The target is a PqqD family protein from an Oscillospiraceae bacterium.

Target sequence: MRRKHMKRNENYILRQVADEYILVPLTSDFDFNGIIALNEVGKEIYDLLPQVASQEELIERLYATFDAPREEITADAEGFLAALREEKILLD

Starting antibody Fv, with heavy (HC) and light (LC) chains each numbered sequentially: VH: EVQLQQSGTVLARPGASVKMSCKASGYTFTDSFMHWVKQRPGQGLEWIGTILVEFLVTSYNQKFKGKAKLTAVTSASTAYMEVSSLTNEDSAVYYCTRTPLDLSTGFGYWGQGTSVTVSS VL: DVLMTQTPLSLPVSLGDQASISCRSSQSLVSPNFEPLLEWYLQKPGQSPKLLIYKVSNRASGVPDRFSGSGSGTDFTLKISRVEAEDLGVYYCFQLNKKPTFGGGTKLEIK

In silico complex, binder last:
């Protein structure tokens, strides 16, 4: 059985320049909105997306990694994923 | 020292096009966004569009789609904007300004502006 | 598109006054784990705009500490603790989190 992963928009690449993590567009086809700068937690989540099959699996991975209450991790991840979907960076 | 040197004053007829330039120096041209901003006499600032220089990817204010066209020539460290089908409403000062990808230093560098006057 | 509404449109002051300029966005500029890219500019007559504040609250190089920026969500504020003659001009807020938009401007002028 093939395992389905959360799908990132391949027309964005993550650039690290100094201490900034910026998602830059590779094409004008979808008329990108603004400058998308992520903090370090956002960068960590973004890197995990192709390795997990669901939001629940993502939250488990983050909980295993960060020393924070599960409720806070969940709310943070949910809000971030919602924003990525709005910007069409996450395509599930 | 970062500098953005813009092309000179333009006097144009209605219906013509103008192509203005913004020559960059003092930084790596491809490691930036270049923005273009319009200001009519006595009025506020209006964003026209942005080009991500590395990939020549553009995004426009909807009001300027089909009106403005952004390009760049990386070997010349120069961004260009062409404004077409000129009317009196296009009489303005046009600025270029950049956002470096590192975001960490601020980006208070603006060109000196290009004045465009469309005469009847 | 994100509308940036500045108030007041005109702010008459005496030198040495405190000044406060408000900028309100039509959509939240704050999302979890995204950096807020909200800026303030000053434009003096006949000059290009100059950056004062970036990322909501960071002063640009060479900007005096009497300037401070704050805010979150949809509400952002620029404060000037003691207005000096060199501070007179038109102030603009500007956001880069969505398609970039400027506020309408606030003219800081002598009473």
């Amino acid at each position: 059985m093939r395992r389905k992963h959360m799908k990132r928009n391949e027309n964005y690449i993550l650039r690290q320049v100094a201490d900034e993590y910026i998602l830059v567009p590779l094409t004008s086809d979808f008329d990108f909105n603004g400058i998308i700068a992520l903090n370090e937690v956002g960068k960590e989540i973004y890197d995990l997306l192709p390795q997990v099959a669901s939001q629940e699996e993502l939250i488990e991975r983050l909980y295993a990694t960060f020393d924070a209450p599960r409720e806070e991790i969940t709310a943070d991840a949910e809000g971030f994923l919602a924003a990525l979907r709005e910007e069409k960076i996450l395509l599930d | 020292e970062v500098q953005l040197q813009q092309s000179g004053t333009v006097l144009a007829r209605p219906g013509a096009s103008v192509k203005m330039s913004c020559k960059a120096s003092g930084y790596t041209f491809t490691d930036s966004f270049m923005h273009w901003v319009k200001q009519r006499p006595g009025q506020g600032l209006e964003w026209i569009g942005t080009i991500l220089v590395e990939f020549l990817v553009t995004s426009y204010n909807q009001k300027f789609k089909g009106k403005a066209k952004l390009t760049a020539v990386t070997s010349a460290s120069t961004a260009y904007m062409e404004v077409s089908s000129l009317t009196n409403e296009d009489s303005a000062v046009y600025y270029c300004t950049r956002t470096p990808l590192d975001l960490s230093t601020g980006f208070g560098y603006w060109g000196q502006g290009t004045s465009v006057t469309v005469s009847s | 598109d994100v509308l940036m509404t500045q108030t007041p449109l005109s702010l008459p002051v005496s030198l040495g006054d405190q000044a406060s300029i408000s900028c309100r966005s039509s959509q939240s500029l704050v999302s979890p784990n995204f950096e807020p890219l909200l800026e303030w500019y000053l434009q003096k007559p006949g000059q290009s705009p100059k950056l004062l504040i970036y990322k909501v609250s960071n002063r640009a190089s060479g900007v005096p500490d009497r300037f401070s920026g704050s805010g979150s969500g949809t509400d952002f504020t620029l404060k000037i603790s003691r207005v000096e003659a060199e501070d007179l001009g038109v102030y603009y807020c500007f956001q880069l989190n969505k398609k970039p938009t400027f506020g309408g401007g606030t003219k800081l002028e002598i009473k």

All structures and binding effects here are computed rather than measured, so they may be mistaken.

## Variant 1: CDR-H1

Where does HC F33L stand against the starting design in predicted binding? The phenylalanine rests against target F32 and I35.

Prediction: Far behind.

Leucine keeps target F32 but loses I35, and HC L52 slips off target V24 and P25. The broad ring probably bridges this hydrophobic patch better. The starting design remains the incumbent.

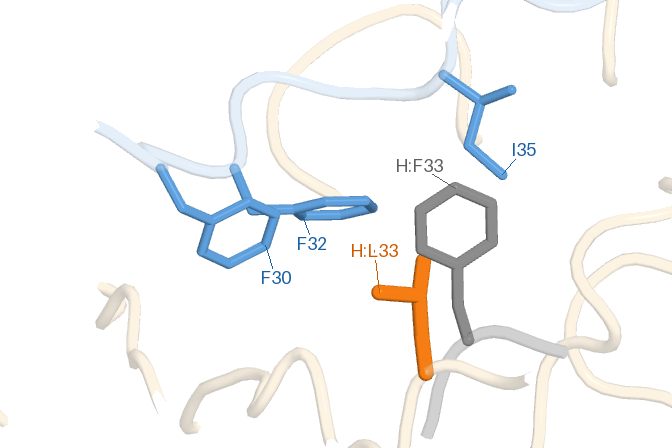
HC F33L near target F30, F32 and I35, with the old side chain gray, the new one orange and target residues blue. Throughout, dashed lines are the polar contacts of just the one model drawn; some don't hold up in repeat predictions, and the text doesn't count them.

## Variant 2: Across the heavy loops

Do HC F33A, L56F and L103V help or hurt? HC F33 covers target F32 and I35, HC L56 grazes target S28, and HC L103 lies against target E20 and I22.

Prediction: They hurt badly.

Alanine only brushes target I35, valine trades target I22 for I35, and the new phenylalanine adds no contact. Thinner hydrophobic packing is a plausible cause, though no swap is isolated.

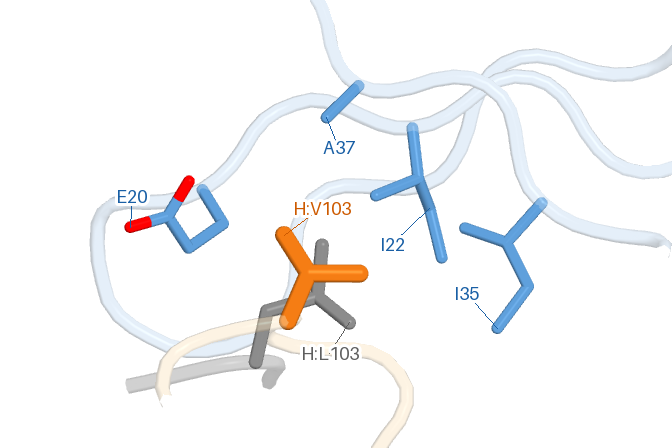
HC L103V near target E20, I22, I35 and A37.

## Variant 3: CDR-H1 and CDR-H2

Is binding predicted to improve with HC D31E, F33L and T58V? HC D31 skims target R15, HC F33 meets target F32 and I35, and HC T58 hydrogen-bonds to target S28.

Prediction: No, it worsens.

Glutamate finds no stable partner, and leucine moves toward target F30, leaving I35. Valine lacks threonine's hydroxyl, and the bonds to target S28 disappear. The contacts don't explain why this costs less than HC F33L alone.

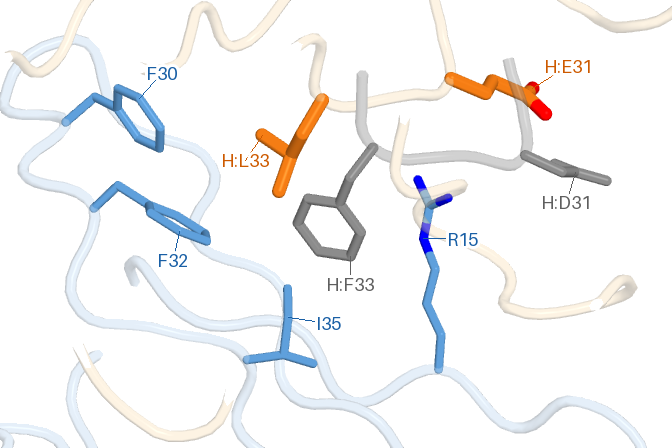
HC F33L and D31E near target R15, F30, F32 and I35.

## Variant 4: CDR-H1, CDR-H2 and CDR-L3

What is the verdict on HC F33Y, HC V57I and LC K98L? HC F33 touches target F32 and I35, HC V57 lines target P25 through S28 plus F32, and LC K98 forms a salt bridge with target E87.

Prediction: A hindrance.

Tyrosine preserves both contacts, but isoleucine loses target F32 and the uncharged leucine gives up the salt bridge. Either loss could contribute.

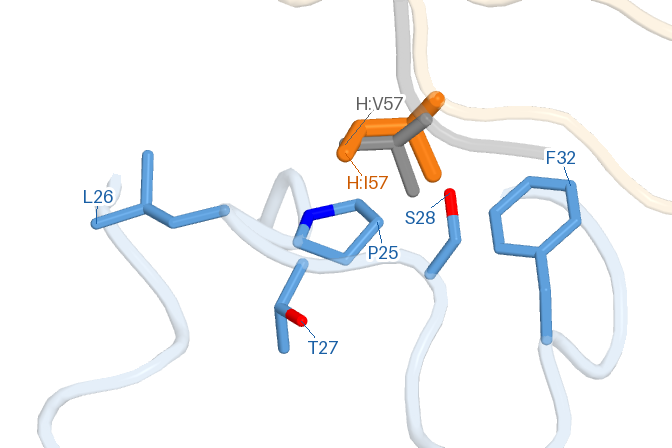
HC V57I near target P25, L26, T27, S28 and F32.

## Variant 5: CDR-H1, CDR-L2 and CDR-L3

How does predicted affinity change with HC F33G, LC K55R and LC N97S? HC F33 sits on target F32 and I35, LC K55 pairs with target E20, and LC N97 brushes target G34 and I35.

Prediction: It falls.

Neither glycine nor arginine holds a lasting contact, and serine just grazes target N33. Preserving the positive charge does not preserve the salt bridge here.

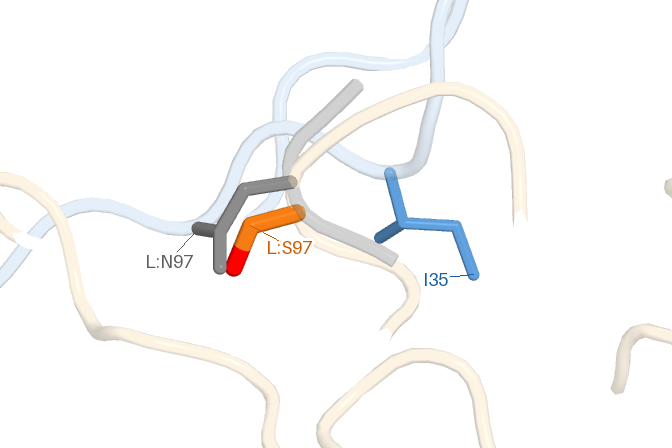
LC N97S near target I35.

## Variant 6: CDR-L1

Is predicted binding lower or higher after LC E35V? The glutamate lies against target A37, shares a backbone hydrogen bond with it, and sits near the negative charge of target E20.

Prediction: Higher.

Valine keeps both interactions with target A37 and adds packing on L38. Removing the charge repulsion probably helps, and a beta-branched side chain suits pairing with a strand. This variant becomes the incumbent, carrying LC V35 forward.

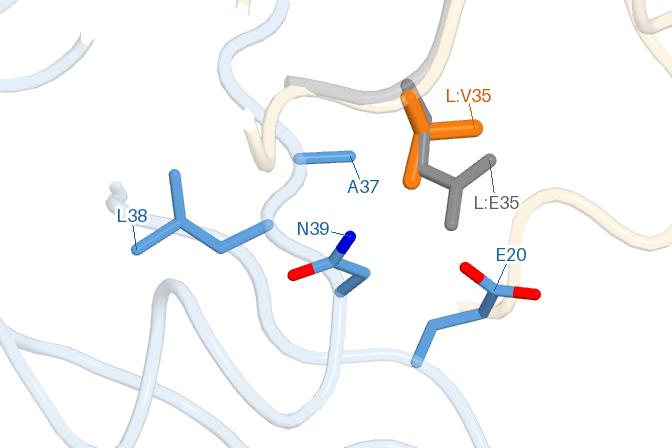
LC E35V near target E20, A37, L38 and N39.

## Variant 7: CDR-H1, CDR-L1 and CDR-L3

Where do HC F33L, LC F34N and LC L96Y leave the design? In the incumbent, HC F33 and LC L96 touch target I35, the latter also through a backbone hydrogen bond. LC F34 nestles among target I36, L38, F80, A83 and L84.

Prediction: Behind the incumbent.

The antibody shifts on the target. Leucine retains target I35, but tyrosine moves to target F32 and asparagine loses touch. A polar amide seems poorly matched to that hydrophobic pocket.

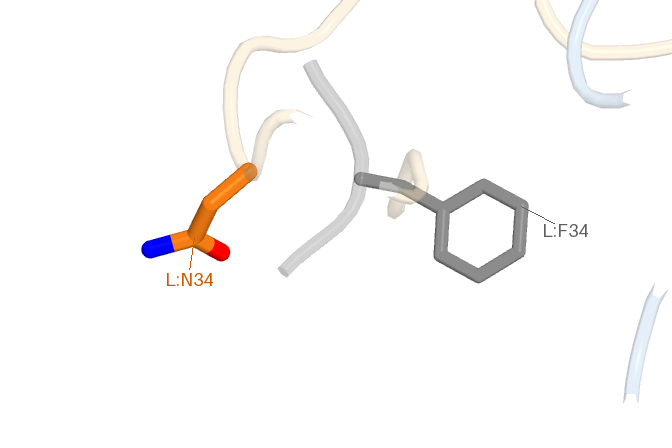
LC F34N, with the old binder laid onto the new pose and no target residue close enough to draw.

## Variant 8: CDR-L1

Does LC N33K help or hurt? The asparagine hydrogen-bonds to target N39 and D76, pairs backbones with N39, and fits against target V41, G42 and F80.

Prediction: It hurts a great deal.

The binding pose changes, and lysine abandons this site for a salt bridge with target E87. A long, charged side chain probably cannot settle into the largely nonpolar niche.

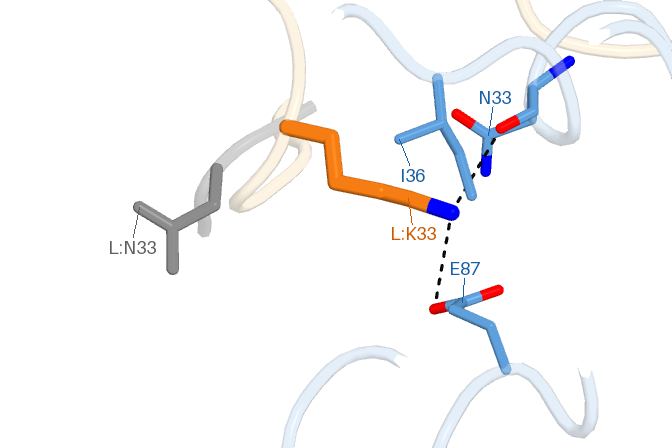
LC N33K near target N33, I36 and E87, with the old binder laid onto the new pose.

## Variant 9: CDR-H1, CDR-H2 and CDR-L3

Is binding expected to improve with HC F33L, HC F55Y and LC L96M? HC F33 and LC L96 both press on target I35, while HC F55 touches target I13 and L26.

Prediction: No, it gets worse.

Leucine still reaches target I35, whereas methionine keeps only the backbone bond there. Tyrosine exchanges target I13 for V24. HC F33L was costly alone, so the other swaps may not be responsible.

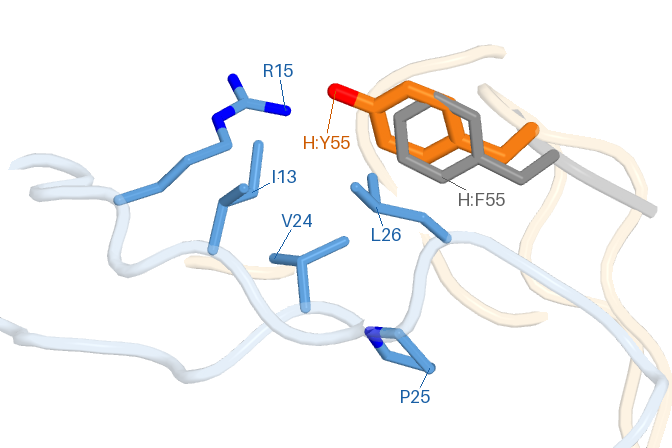
HC F55Y near target I13, R15, V24, P25 and L26.

## Variant 10: CDR-H3

Is HC L101V a help, a hindrance or neither? The leucine leans on target V17.

Prediction: A hindrance.

Valine loses target V17 and only skims I22, and hydrogen bonds to target D31 and D76 drop out elsewhere. One carbon shorter, it probably lacks the reach.

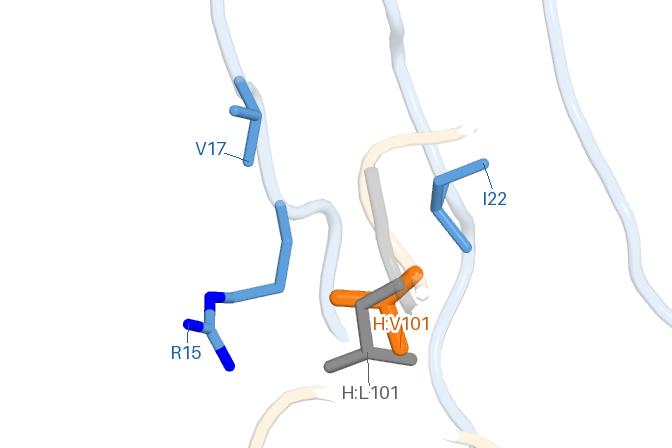
HC L101V near target R15, V17 and I22.

## Variant 11: CDR-L1

What happens to predicted affinity with LC V35P? The valine touches target A37 and L38 and makes a backbone hydrogen bond to A37.

Prediction: It falls sharply.

Proline makes no lasting contact, and the backbone bond from LC L96 to target I35 also goes. With no amide hydrogen and a constrained backbone, proline likely disrupts pairing along this strand.

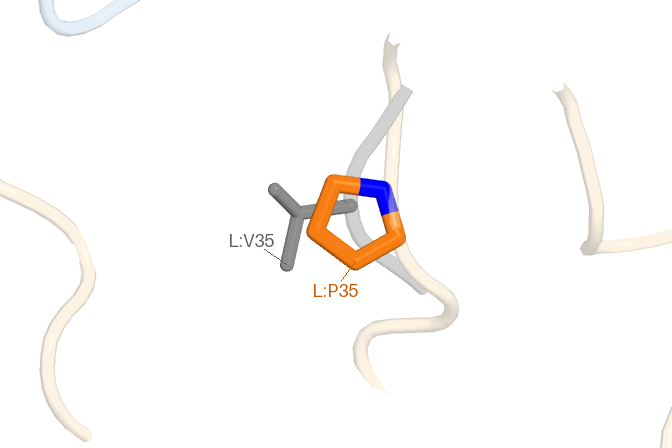
LC V35P, with the old binder laid onto the new pose and no target residue near enough to show.

## Variant 12: CDR-H3 and CDR-L1

Is modelled binding lower or higher after HC D102H, LC V35L and LC L37F? The original residues touch target V17, A37 with L38, and I35, respectively.

Prediction: Much lower.

Histidine keeps target V17, leucine trades target L38 for E20, and phenylalanine adds target A37. Meanwhile HC V57 loses target P25, L26 and F32. Extra bulk may unsettle the fit elsewhere.

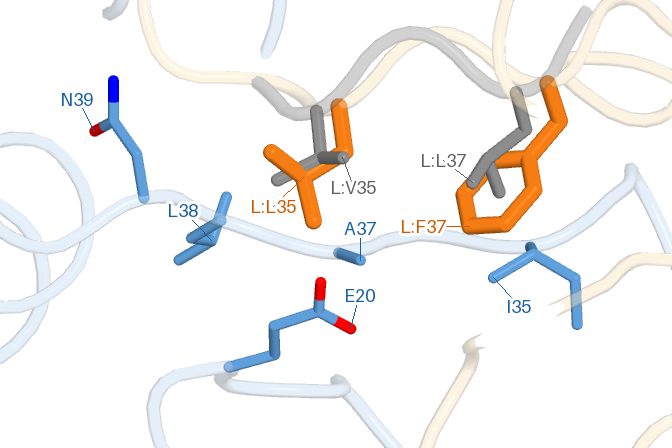
LC V35L and L37F near target E20, I35, A37, L38 and N39.

## Variant 13: CDR-H1, CDR-L1 and CDR-L2

How does a variant with HC F33Y, LC F34N and LC K55W compare? HC F33 touches target I35, LC F34 occupies the pocket by target F80, and LC K55 forms a salt bridge with target E20.

Prediction: Far behind the incumbent.

The antibody repositions. Tyrosine spreads over target F30, F32 and I35, but asparagine and tryptophan both disengage. Losing the pocket and salt bridge together probably outweighs the added packing.

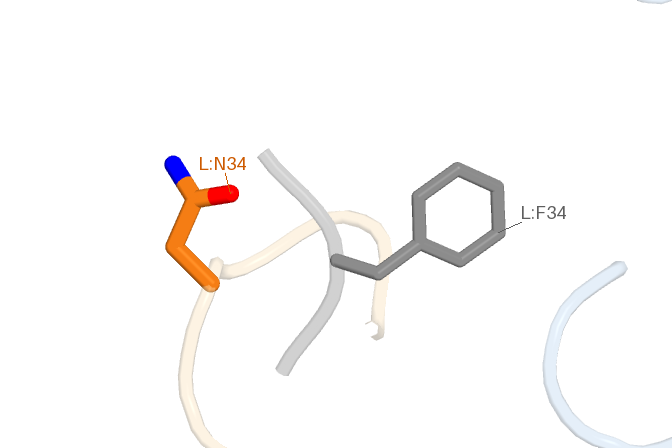
LC F34N, with the old binder laid onto the new pose and no target residue within drawing range.

## Variant 14: CDR-H2 and CDR-L1

Do HC L56F, LC V35A and LC L37Y help or hurt? HC L56 grazes target S28, LC V35 lies on target A37 and L38, and LC L37 meets target I35.

Prediction: They hurt severely.

Phenylalanine still only grazes target S28, alanine retains just the backbone bond to target A37, and tyrosine leaves target I35 for A37. Weaker packing along this strand may be the cause.

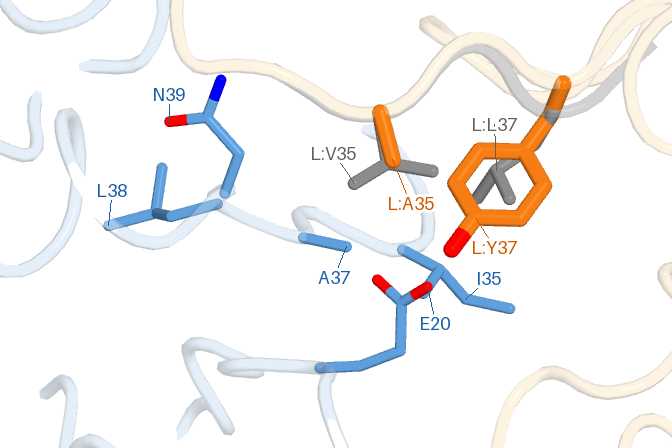
LC V35A and L37Y near target E20, I35, A37, L38 and N39.

## Variant 15: CDR-H2

Is binding predicted to improve with HC L56Q? The leucine makes only glancing contact with target S28.

Prediction: No, it stays about the same.

Glutamine makes the same faint contact, suggesting a peripheral position that tolerates polarity. The incumbent keeps its leucine.

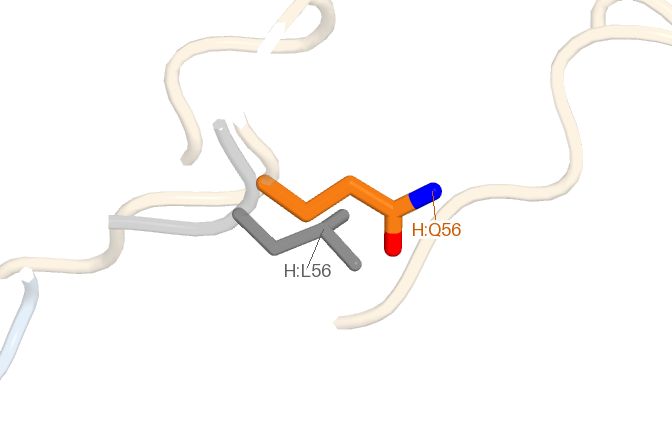
HC L56Q, with no target residue close enough to draw.

## Variant 16: CDR-L1

What is the verdict on LC S31E, N33F and F34I? LC S31 brushes target A83, LC N33 hydrogen-bonds to target N39 and D76, and LC F34 sits among target I36, L38, F80, A83 and L84.

Prediction: A help.

The new phenylalanine gives up side-chain hydrogen bonds but keeps the backbone bond to target N39, nestling against V41, G42, I45, D76 and F80. Isoleucine touches only target F80, and glutamate settles against target A83. Burying a ring between the helices may offset the lost contacts, though credit belongs to the trio. All three swaps join LC V35 in the new incumbent.

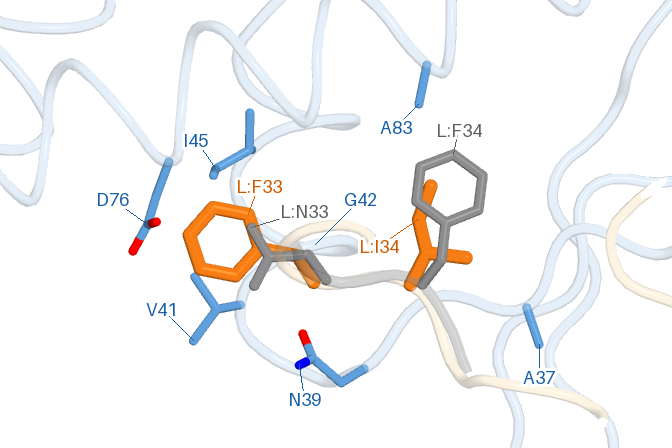
LC N33F and F34I near target A37, N39, V41, G42, I45, D76 and A83.

## Variant 17: CDR-H2 and CDR-L1

How does predicted affinity respond to HC F55Y, LC I34L and LC L37T? The original residues contact target I13 with L26, F80, and I35, respectively.

Prediction: It falls.

Leucine keeps target F80, but tyrosine again exchanges target I13 for V24, and the smaller, polar threonine loses target I35. Those hydrophobic losses plausibly explain the decline.

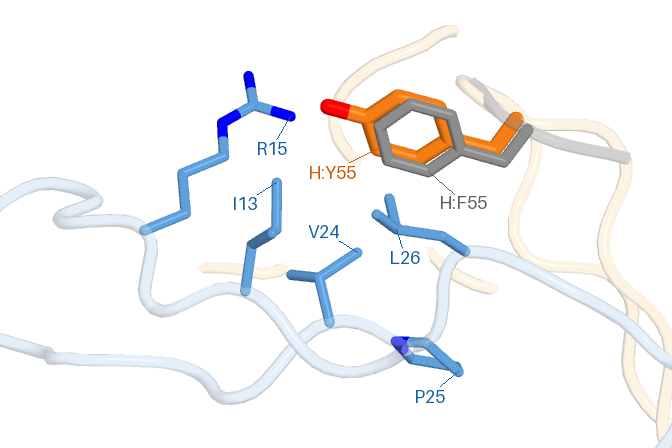
HC F55Y beside target I13, R15, V24, P25 and L26.

## Variant 18: CDR-H2

Is predicted binding lower or higher after HC S59T? The serine hydrogen-bonds to target D31 and the backbone of target F32, which it also lies against.

Prediction: Essentially unchanged.

Threonine preserves these interactions, presumably because it retains the hydroxyl, although HC F33 loses contact with target F32. The incumbent keeps its serine.

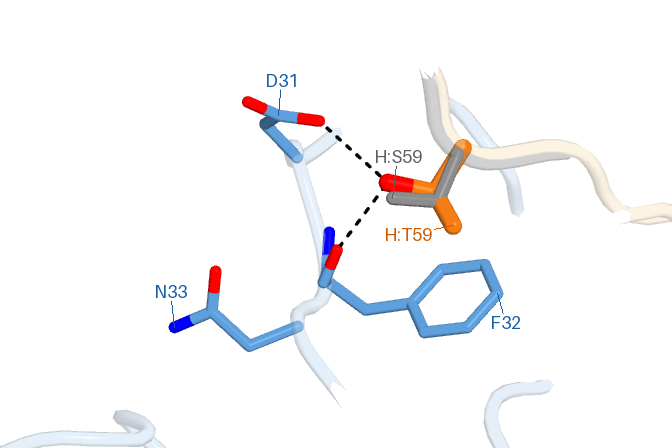
HC S59T near target D31, F32 and N33.

## What this target wants

The best design is variant 16, carrying LC S31E, N33F, F34I and E35V. It is predicted to bind far better than the start, with a confidently modelled interface.

Final sequence: VH: EVQLQQSGTVLARPGASVKMSCKASGYTFTDSFMHWVKQRPGQGLEWIGTILVEFLVTSYNQKFKGKAKLTAVTSASTAYMEVSSLTNEDSAVYYCTRTPLDLSTGFGYWGQGTSVTVSS VL: DVLMTQTPLSLPVSLGDQASISCRSSQSLVEPFIVPLLEWYLQKPGQSPKLLIYKVSNRASGVPDRFSGSGSGTDFTLKISRVEAEDLGVYYCFQLNKKPTFGGGTKLEIK

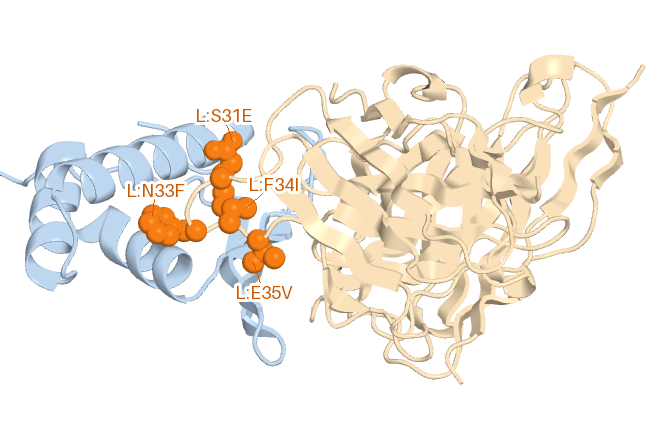
The final complex, with the target pale blue, the binder pale orange and side chains that differ from the start as orange spheres.

The predictions favor a CDR-L1 that pairs backbones with target A37 and N39 while presenting hydrophobic side chains. Valine suits LC 35, where it avoids a like charge beside target E20. Phenylalanine at LC 33 and isoleucine at LC 34 fit the helical surface around target F80, a gain seen only together with LC E31.

On the heavy chain, they favor phenylalanine at HC 33 over target F32 and I35, and leucine at HC 101 to reach target V17. Evidence from combined swaps also supports keeping the hydrophobic HC F55, HC V57, LC L37 and LC L96, and the lysines at LC 55 and 98 facing acidic target residues. HC 59 accepts either small hydroxyl side chain, and HC 56 tolerates glutamine.

The predictions argue against lysine at LC 33, proline or glutamate at LC 35, smaller side chains at HC 33 or 101, and, less certainly, asparagine at LC 34.